# Side-chain swaps in a nanobody against a Microviridae nonstructural protein

The target is a nonstructural protein from unclassified Microviridae, possibly a single domain of it.

Target: MKLYAIKDKAMGFNSPFGANNNYHAQRMTADSMRDEKSLLSTHPEDYDLYELGEYDTDTGTIKPEVKFMNNLSDFKA

Starting nanobody, numbered sequentially along the chain: QVQLQQSGGGLVQAGGSLRLSCAASGRISDIKMVGWFRQAPGKEREFVGGIPLDLGVLTYADSVRGRFTISRDDAKATVYLQMNSLKPEDTAVYYCATSDIYGDIMEEPLYDIWGQGTQVTVSS

Predicted complex (target, then binder):
């Protein structure tokens, strides 16, 4: 399972969430931005999507691999 | 079957710009993701940027973010790579590629149809 988080550039990383791959994480992020009045939608430039690594559900261990993916303004064409 | 025809490229001085094109033909409705890759001499091929066509979210490698832009013209079934502020380290053969599934945009093995490649050379 891959772990992701939205980073508020001013406040730090929000709670991580799981997704099967980068496409699913991007879809979940786009869905959360459907609230046109949310800060994610009104100020997308202040937020980044990161991959954080992999979570092994058999051992409970996390292999960290922090990668920038997108600024949320990339979700607004 | 999908076919990809690349155009653009060439020689440019550092700081210059080029625009690469990737035109798709055939069963273009099967295309789910478009990716750009490049291979410099003596190096492994690397992801440059890509777009899942339903979401339209643009994802770029760190080395090109802010300098390269992907755009699309759906009427022409064409995707573009606008390359600005070019550096000598951008010298490579550039490939466009497509996948018929949605997945990790950066994962090269997901891409099954590849363009022929376009040489970009950036002189200092």
């Amino acid at each position: 399972m891959k772990l992701y988080a939205i980073k508020d550039k001013a406040m730090g990383f929000n709670s991580p969430f799981g997704a099967n791959n980068n496409y699913h994480a991007q879809r979940m992020t786009a869905d959360s931005m459907r609230d046109e009045k949310s800060l994610l939608s009104t100020h997308p430039e202040d937020y980044d999507l990161y991959e954080l690594g992999e979570y092994d559900t058999d051992t409970g261990t996390i292999k960290p691999e922090v990668k920038f993916m997108n600024n949320l303004s990339d979700f607004k064409a | 079957q999908v076919q990809l025809q690349q155009s653009g490229g060439g020689l440019v001085q550092a700081g210059g710009s080029l625009r690469l094109s990737c035109a798709a033909s055939g069963r273009i409705s099967d295309i789910k993701m478009v990716g750009w890759f490049r291979q410099a001499p003596g190096k492994e091929r690397e992801f440059v940027g890509g777009i899942p066509l339903d979401l339209g979210v643009l994802t770029y490698a760190d080395s090109v973010r802010g300098r390269f832009t992907i755009s699309r013209d759906d009427a022409k079934a064409t995707v573009y790579l606008q390359m600005n502020s070019l550096k000598p380290e951008d010298t490579a053969v550039y490939y466009c590629a497509t996948s018929d599934i949605y997945g990790d945009i950066m994962e090269e093995p997901l891409y099954d149809i590849w363009g022929q490649g376009t040489q970009v050379t950036v002189s200092s």

Nothing here was measured, and all structures and effects on binding are computed predictions.

## G103K

The starting nanobody is the first template, meaning the best design so far. Its Gly103, in CDR3, only grazes the target's Asn21 and Tyr23. Does G103K send predicted binding up or down, or leave it flat?

Flat, so the template stays. Lys103 rests against the target's Asn21 and forms a backbone-to-backbone hydrogen bond with Tyr23, but these contacts bring no clear gain.

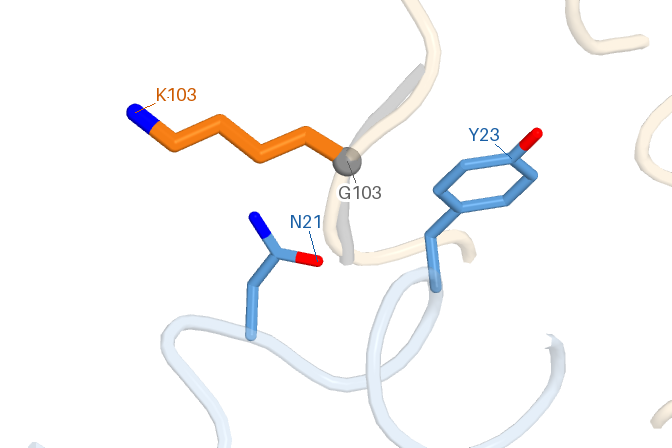
G103K beside the target's Asn21 and Tyr23, with the old side chain gray, the new one orange and target residues blue. Only one of the repeated predictions is pictured each time, with dashes for its possible hydrogen bonds; the text goes by what most predictions agree on, which may be fewer bonds.

## S99A+I105V+M106D

In CDR3, Ser99 and Ile105 have no steady contact with the target, and Met106 brushes its Phe68. Would these swaps be expected to raise or lower binding?

Raise it, most likely, and this mutant becomes the template. None of the new residues makes steady contact. In CDR2, however, Val57 now meets the target's Gln26 and Asp74, and Leu58 pairs its backbone with that of Asp74. The binder's Asp104 loses its salt bridge to the target's Lys2. The benefit seems indirect and cannot be assigned to one swap.

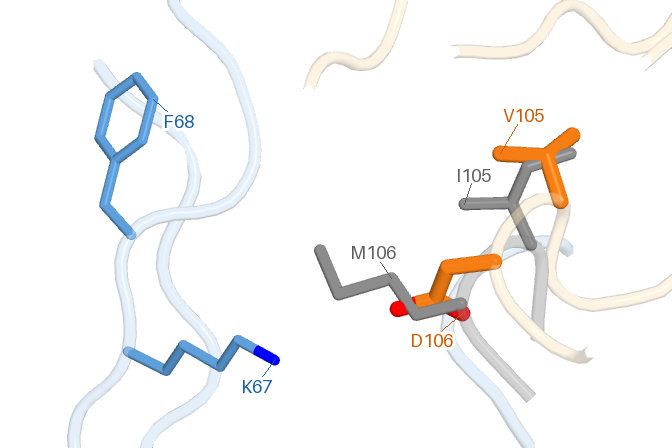
M106D and I105V, with the target's Lys67 and Phe68.

## G103K

In the new template, Gly103 lightly touches only the target's Tyr23. If we make G103K here, do we lose predicted affinity?

Yes, it falls steeply, and the template is kept. The mutant has no reliable placement on the target. Perhaps this version of CDR3 needs glycine's flexibility, but the contacts do not settle the matter.

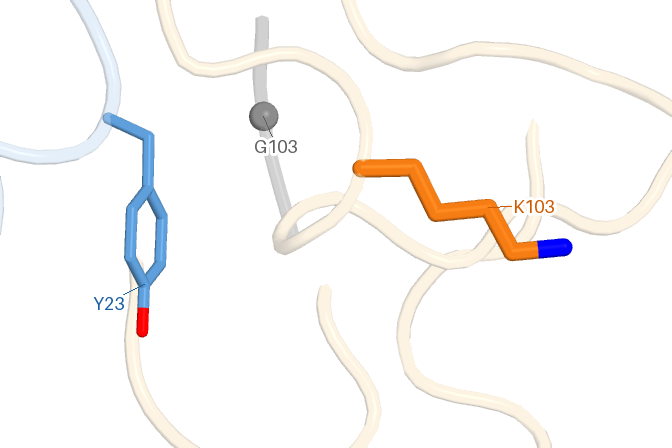
G103K laid onto the earlier design's pose, with the target's Tyr23.

## P52V

Pro52, in CDR2, lies against the target's Tyr23. Could P52V give the binder a tighter hold?

Yes, a tighter hold is predicted, and the swap joins the template. Val52 keeps the Tyr23 contact, Asp104 regains its salt bridge to the target's Lys2, and Asp106 forms one with the target's Lys67. Val57 leaves the target's Asp74, while Thr59 and Asp104 lose hydrogen bonds to the target's Gln26 and Tyr23 backbone, respectively. Valine stays hydrophobic without proline's backbone constraint, which may let the loops settle more favorably.

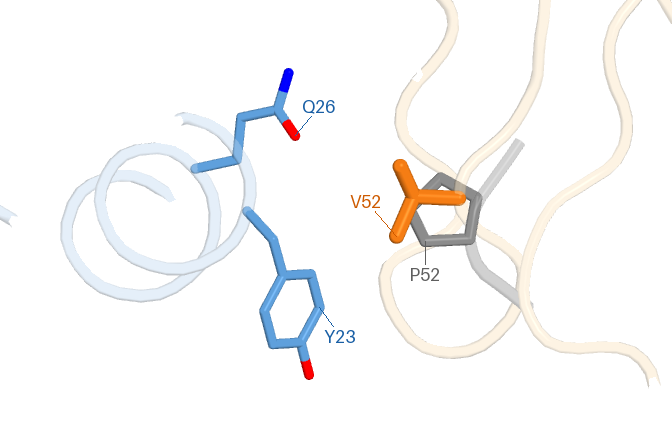
P52V, with the target's Tyr23 and Gln26.

## D104H

Besides its salt bridge to the target's Lys2, the binder's Asp104 sits against Asn22 and hydrogen-bonds to that residue's backbone. Is D104H expected to increase affinity?

No; a large decrease is expected, and Asp104 stays. The model cannot place this mutant with confidence. Histidine is bulkier and lacks the negative charge, so it probably cannot reproduce aspartate's polar contacts.

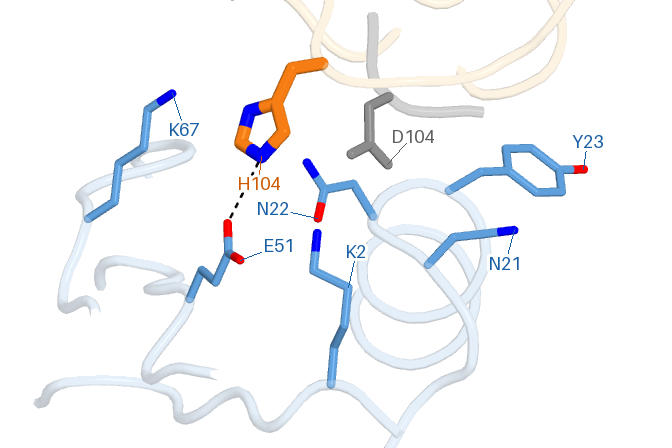
D104H, with target residues including Lys2, Asn21 and Asn22.

## D54P+L55N+D104W

In CDR2, Asp54 touches and hydrogen-bonds to the target's Tyr23, while Leu55 lies across Tyr23, Gln26 and Arg27. Asp104 engages the target's Lys2 and Asn22. Do these swaps strengthen or weaken the modelled complex?

They weaken it greatly and are dropped. No dependable binding position emerges. The mutant gives up polar groups at 54 and 104 and a hydrophobic side chain at 55, and any of these losses could matter.

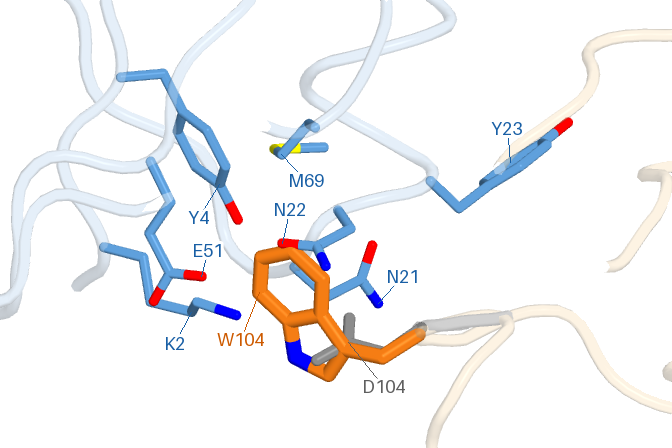
D104W laid onto the earlier design's pose, with target residues including Lys2, Asn22 and Tyr23.

## D104Q

Asp104 offers a short, charged side chain to the target's Lys2 and Asn22. With glutamine there, is predicted binding up, down or flat?

Far down, so the template stands. Gln104 still touches the target's Asn22 but loses the hydrogen bond to its backbone, and the salt bridge with Lys2 becomes an ordinary hydrogen bond. A longer, neutral amide is apparently a poor substitute.

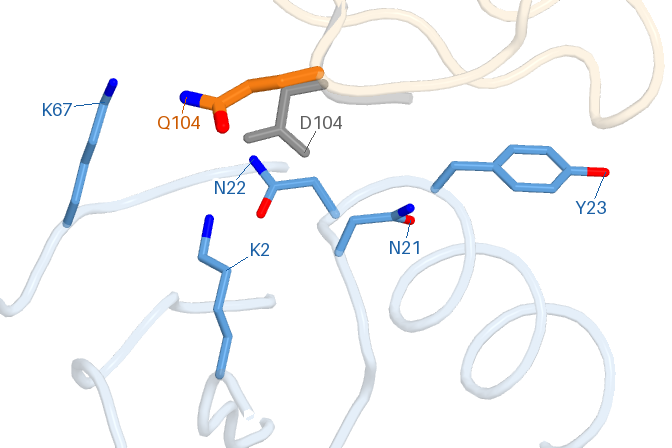
D104Q, with target residues including Lys2 and Asn22.

## D104L

Leucine branches like aspartate but is nonpolar. Would putting it in place of Asp104, next to the target's Lys2 and Asn22, be expected to raise or lower binding?

Lower it, most likely by a lot, and the swap is discarded. The mutant's position on the target is uncertain. Similar shape seems insufficient when the side chain can neither pair with a charge nor accept a hydrogen bond.

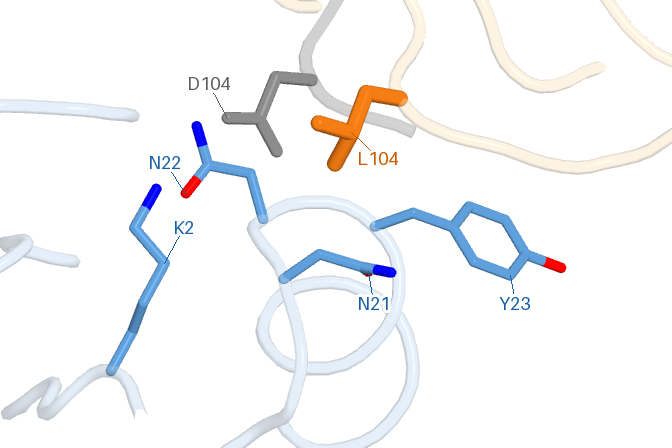
D104L, with the target's Lys2, Asn21, Asn22 and Tyr23.

## L55Y+T59N+D104I

Leu55 covers the target's helical Tyr23, Gln26 and Arg27. Thr59, also in CDR2, hydrogen-bonds to the target's Asn70, and Asp104 holds its Lys2 and Asn22. If we swap all three, do we lose predicted affinity?

Yes, a great deal, and the template is unchanged. No trustworthy arrangement is found. Given the leucine result, a nonpolar residue at 104 could explain this alone, so we learn little about Tyr55 or Asn59.

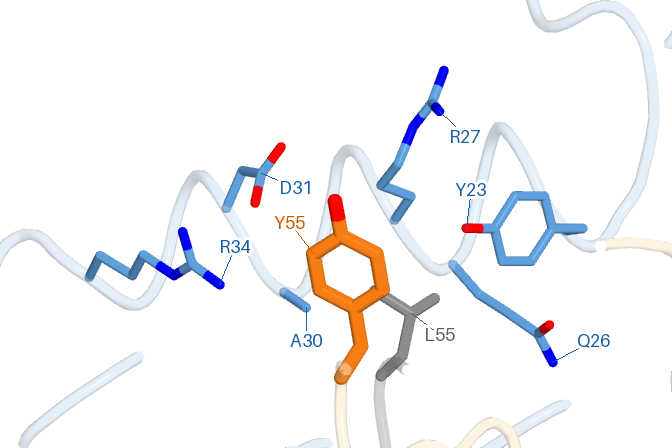
L55Y, with target residues including Tyr23, Gln26 and Arg27.

## G103K

The template now includes Val52, and its Gly103 skims the target's Asn21 and Tyr23. Could G103K tighten the hold in this setting?

Yes, the predicted hold is tighter, and Lys103 enters the template. It leans on the target's Asn21 and makes a backbone-to-backbone hydrogen bond with Tyr23. The same contacts gave no gain in the starting design, so they are not the whole explanation. Only P52V separates this mutant from the G103K mutant that fared badly, suggesting that CDR2 influences what CDR3 can accommodate.

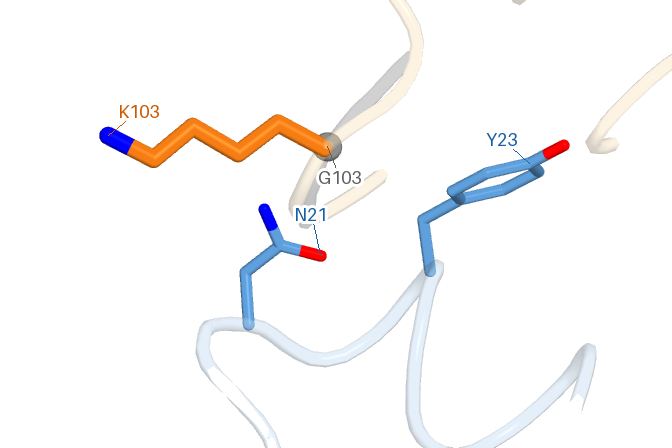
G103K, with the target's Asn21 and Tyr23.

## E107D

Glu107, in CDR3, makes no lasting contact with the target. Is E107D expected to increase affinity?

No; essentially no change is expected, and Glu107 is retained. Asp107 also stays clear of the target. Shortening a side chain outside the interface while keeping its charge probably disturbs little.

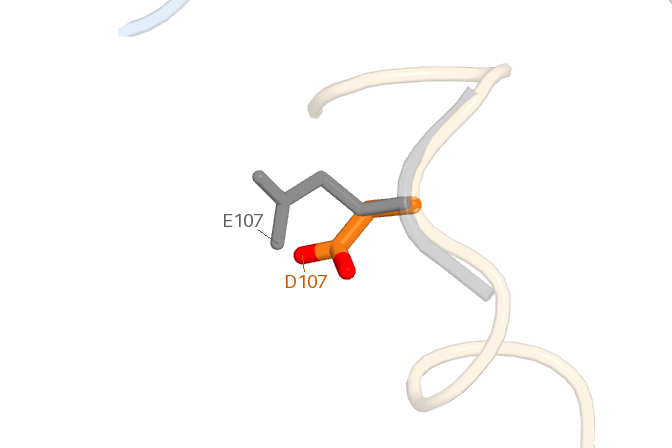
E107D, with no target residue close enough to be drawn.

## D54M

Asp54 lies against the target's Tyr23 and hydrogen-bonds to it. Does D54M strengthen or weaken the predicted complex?

It weakens it sharply and is set aside. Met54 loses the hydrogen bond and hardly reaches the target's Tyr23. A flexible hydrophobic chain seems unable to replace a short polar one here.

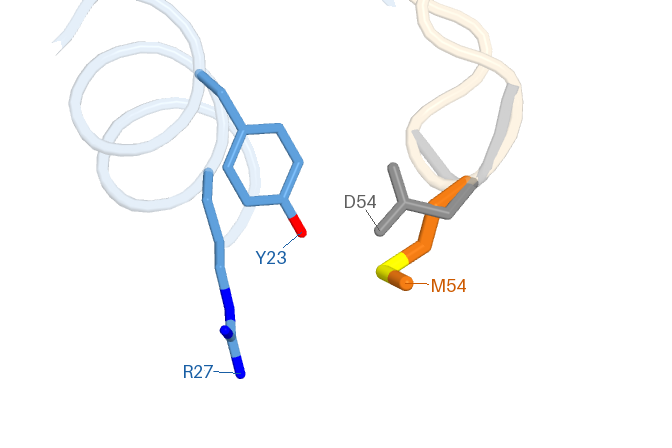
D54M, with the target's Tyr23 and Arg27.

## L58F

The backbone of Leu58 hydrogen-bonds to the target's Asn70 and Asp74, and the residue nestles against Asp74 and Ala77. Does L58F move predicted binding up, down or neither?

Down, by a wide margin, so Leu58 stays. Phe58 keeps only the bond to the target's Asn70. The binder's Gly56 also loses a backbone bond to the target's Ala77, and Val57 separates from the target's Gln26. The larger ring may push CDR2 away from the target's C-terminal loop.

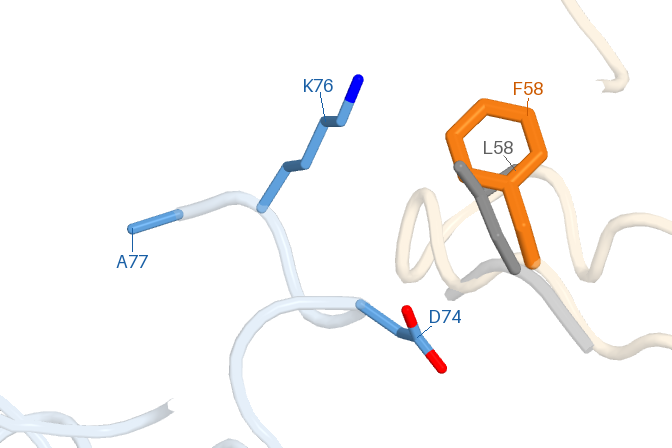
L58F, with the target's Asp74, Lys76 and Ala77.

## D54N+G56R+Y102F

Asp54 hydrogen-bonds to the target's Tyr23, and Tyr102 in CDR3 rests on the same residue. Gly56 pairs its backbone with the target's Ala77. Would these swaps be expected to raise or lower binding?

Lower it, most likely by a large amount, and none is kept. Asn54 and Phe102 preserve the Tyr23 contacts. Arg56 touches the target's Ala77 but loses the backbone bond, and Leu58 no longer packs against the target's Asp74. Replacing glycine may distort the loop, although losing the charge at 54 or the hydroxyl at 102 could also contribute.

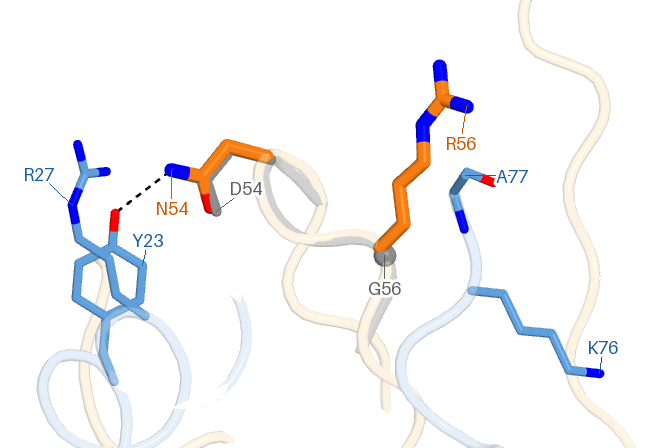
G56R and D54N, with the target's Tyr23, Arg27, Lys76 and Ala77.

## L55Y+Y102Q+D104Y

Leu55 and Tyr102 both contact the target's Tyr23, with Leu55 extending to Gln26 and Arg27. Asp104 meets the target's Lys2 and Asn22. Do these swaps cost predicted affinity?

Yes, it drops heavily, and the template stays. The model finds no convincing fit. Losing Asp104 may be enough, so the separate effects of the other swaps remain unknown.

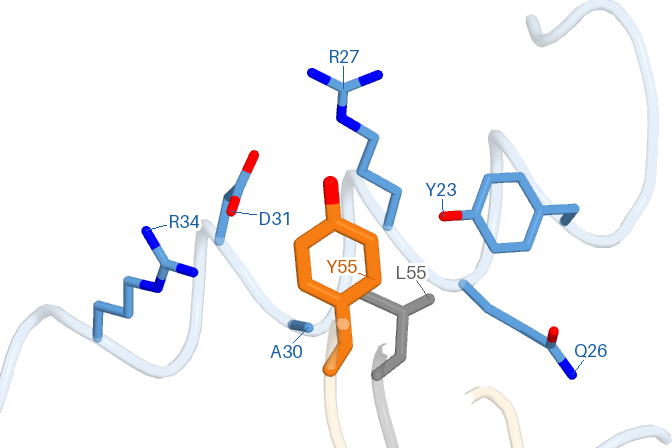
L55Y, with target residues including Tyr23, Gln26 and Arg27.

## D54F

Asp54 both touches and hydrogen-bonds to the target's Tyr23. Could an aromatic ring in its place give a tighter hold?

No, a much looser hold is predicted, and Asp54 remains. Phe54 makes only glancing contact with the target's Tyr23 and cannot supply the hydrogen bond. As with methionine, hydrophobic bulk appears to suit this position poorly.

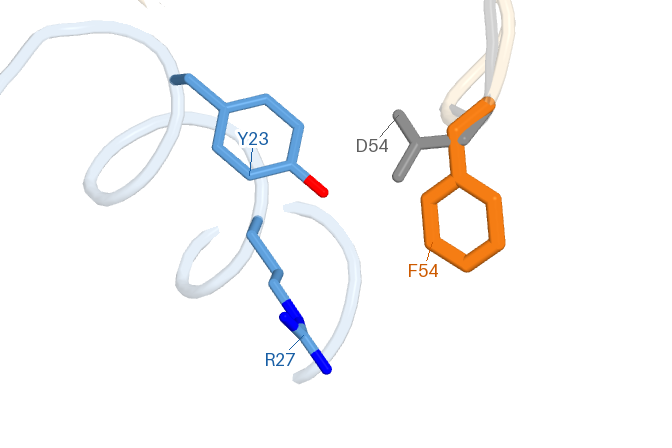
D54F, with the target's Tyr23 and Arg27.

## D104E

Asp104 pairs with the target's Lys2 and bonds to the backbone of its Asn22. Glutamate has the same charge and an extra methylene. Is D104E expected to increase affinity?

No; a large decrease is expected, and the swap is rejected. Glu104 merely brushes the target's Asn21. Lys103 loses its contacts with the target's Asn21 and Tyr23, and Asp106 loses its salt bridge to the target's Lys67, though the binder's Met33 now reaches Tyr23. Together with the other swaps at 104, this suggests that length matters as well as charge.

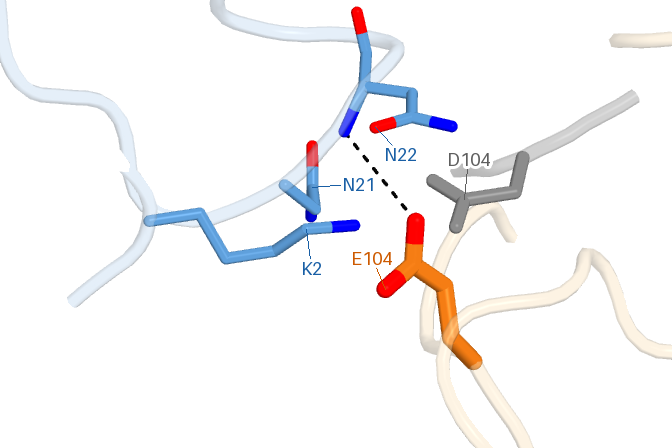
D104E with the old binder laid onto the new pose, showing the target's Lys2, Asn21 and Asn22.

## Y102W

Tyr102 sits against the target's Tyr23. Does Y102W strengthen or weaken the modelled complex?

It weakens it considerably, so Tyr102 stays. Trp102 has no steady contact with the target. Its larger ring system probably does not fit where tyrosine does.

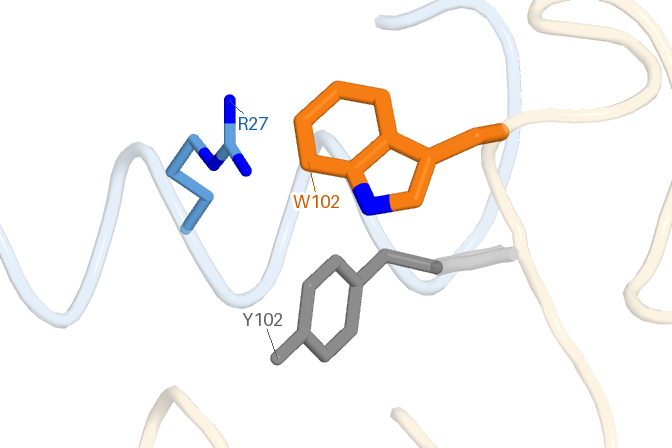
Y102W with the old binder laid onto the new pose, showing the target's Arg27.

## The resulting design

The best design carries P52V+S99A+G103K+I105V+M106D. It is predicted to bind far better than the starting nanobody, with a confidently modelled interface.

Final sequence: QVQLQQSGGGLVQAGGSLRLSCAASGRISDIKMVGWFRQAPGKEREFVGGIVLDLGVLTYADSVRGRFTISRDDAKATVYLQMNSLKPEDTAVYYCATADIYKDVDEEPLYDIWGQGTQVTVSS

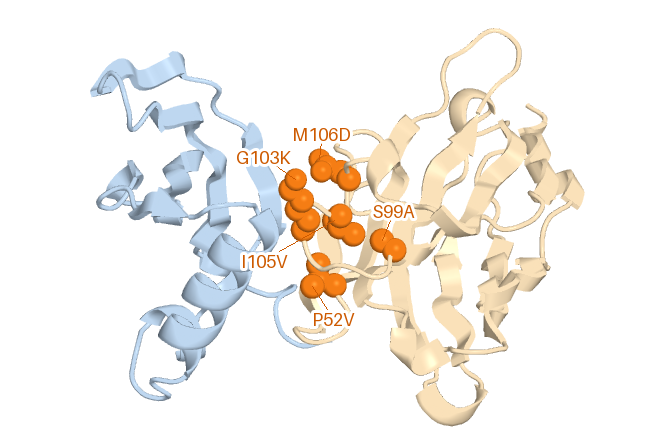
The whole final complex, with the target pale blue, the binder pale orange and side chains that differ from the start as orange spheres.

## What this target wants from a binder

The predictions favor surrounding the target's Tyr23 with the binder's Val52, Asp54, Leu55 and Tyr102. Valine is preferred to proline at 52. Position 54 appears to need a short hydrogen-bonding side chain, and 102 favors tyrosine over the bulkier tryptophan. Leu55 supplies hydrophobic contact, but it is never swapped alone, so its importance is less certain.

They also favor keeping Gly56, Val57, Leu58 and Thr59 close to the target's Asn70 and C-terminal loop, where backbone hydrogen bonds provide much of the attachment. Framework Arg65 adds contact with the target's Phe68.

In CDR3, the clearest preference is for aspartate at 104, short and negatively charged, facing the target's Lys2 and Asn22. Asp106 pairs with the target's Lys67, though its contribution is not isolated. Lys103 helps only in the template containing Val52, so a swap is worth retesting when its surroundings change.

The predictions argue against replacing Asp104, even with glutamate, against large hydrophobic residues at 54, and against extra bulk at 58 or 102.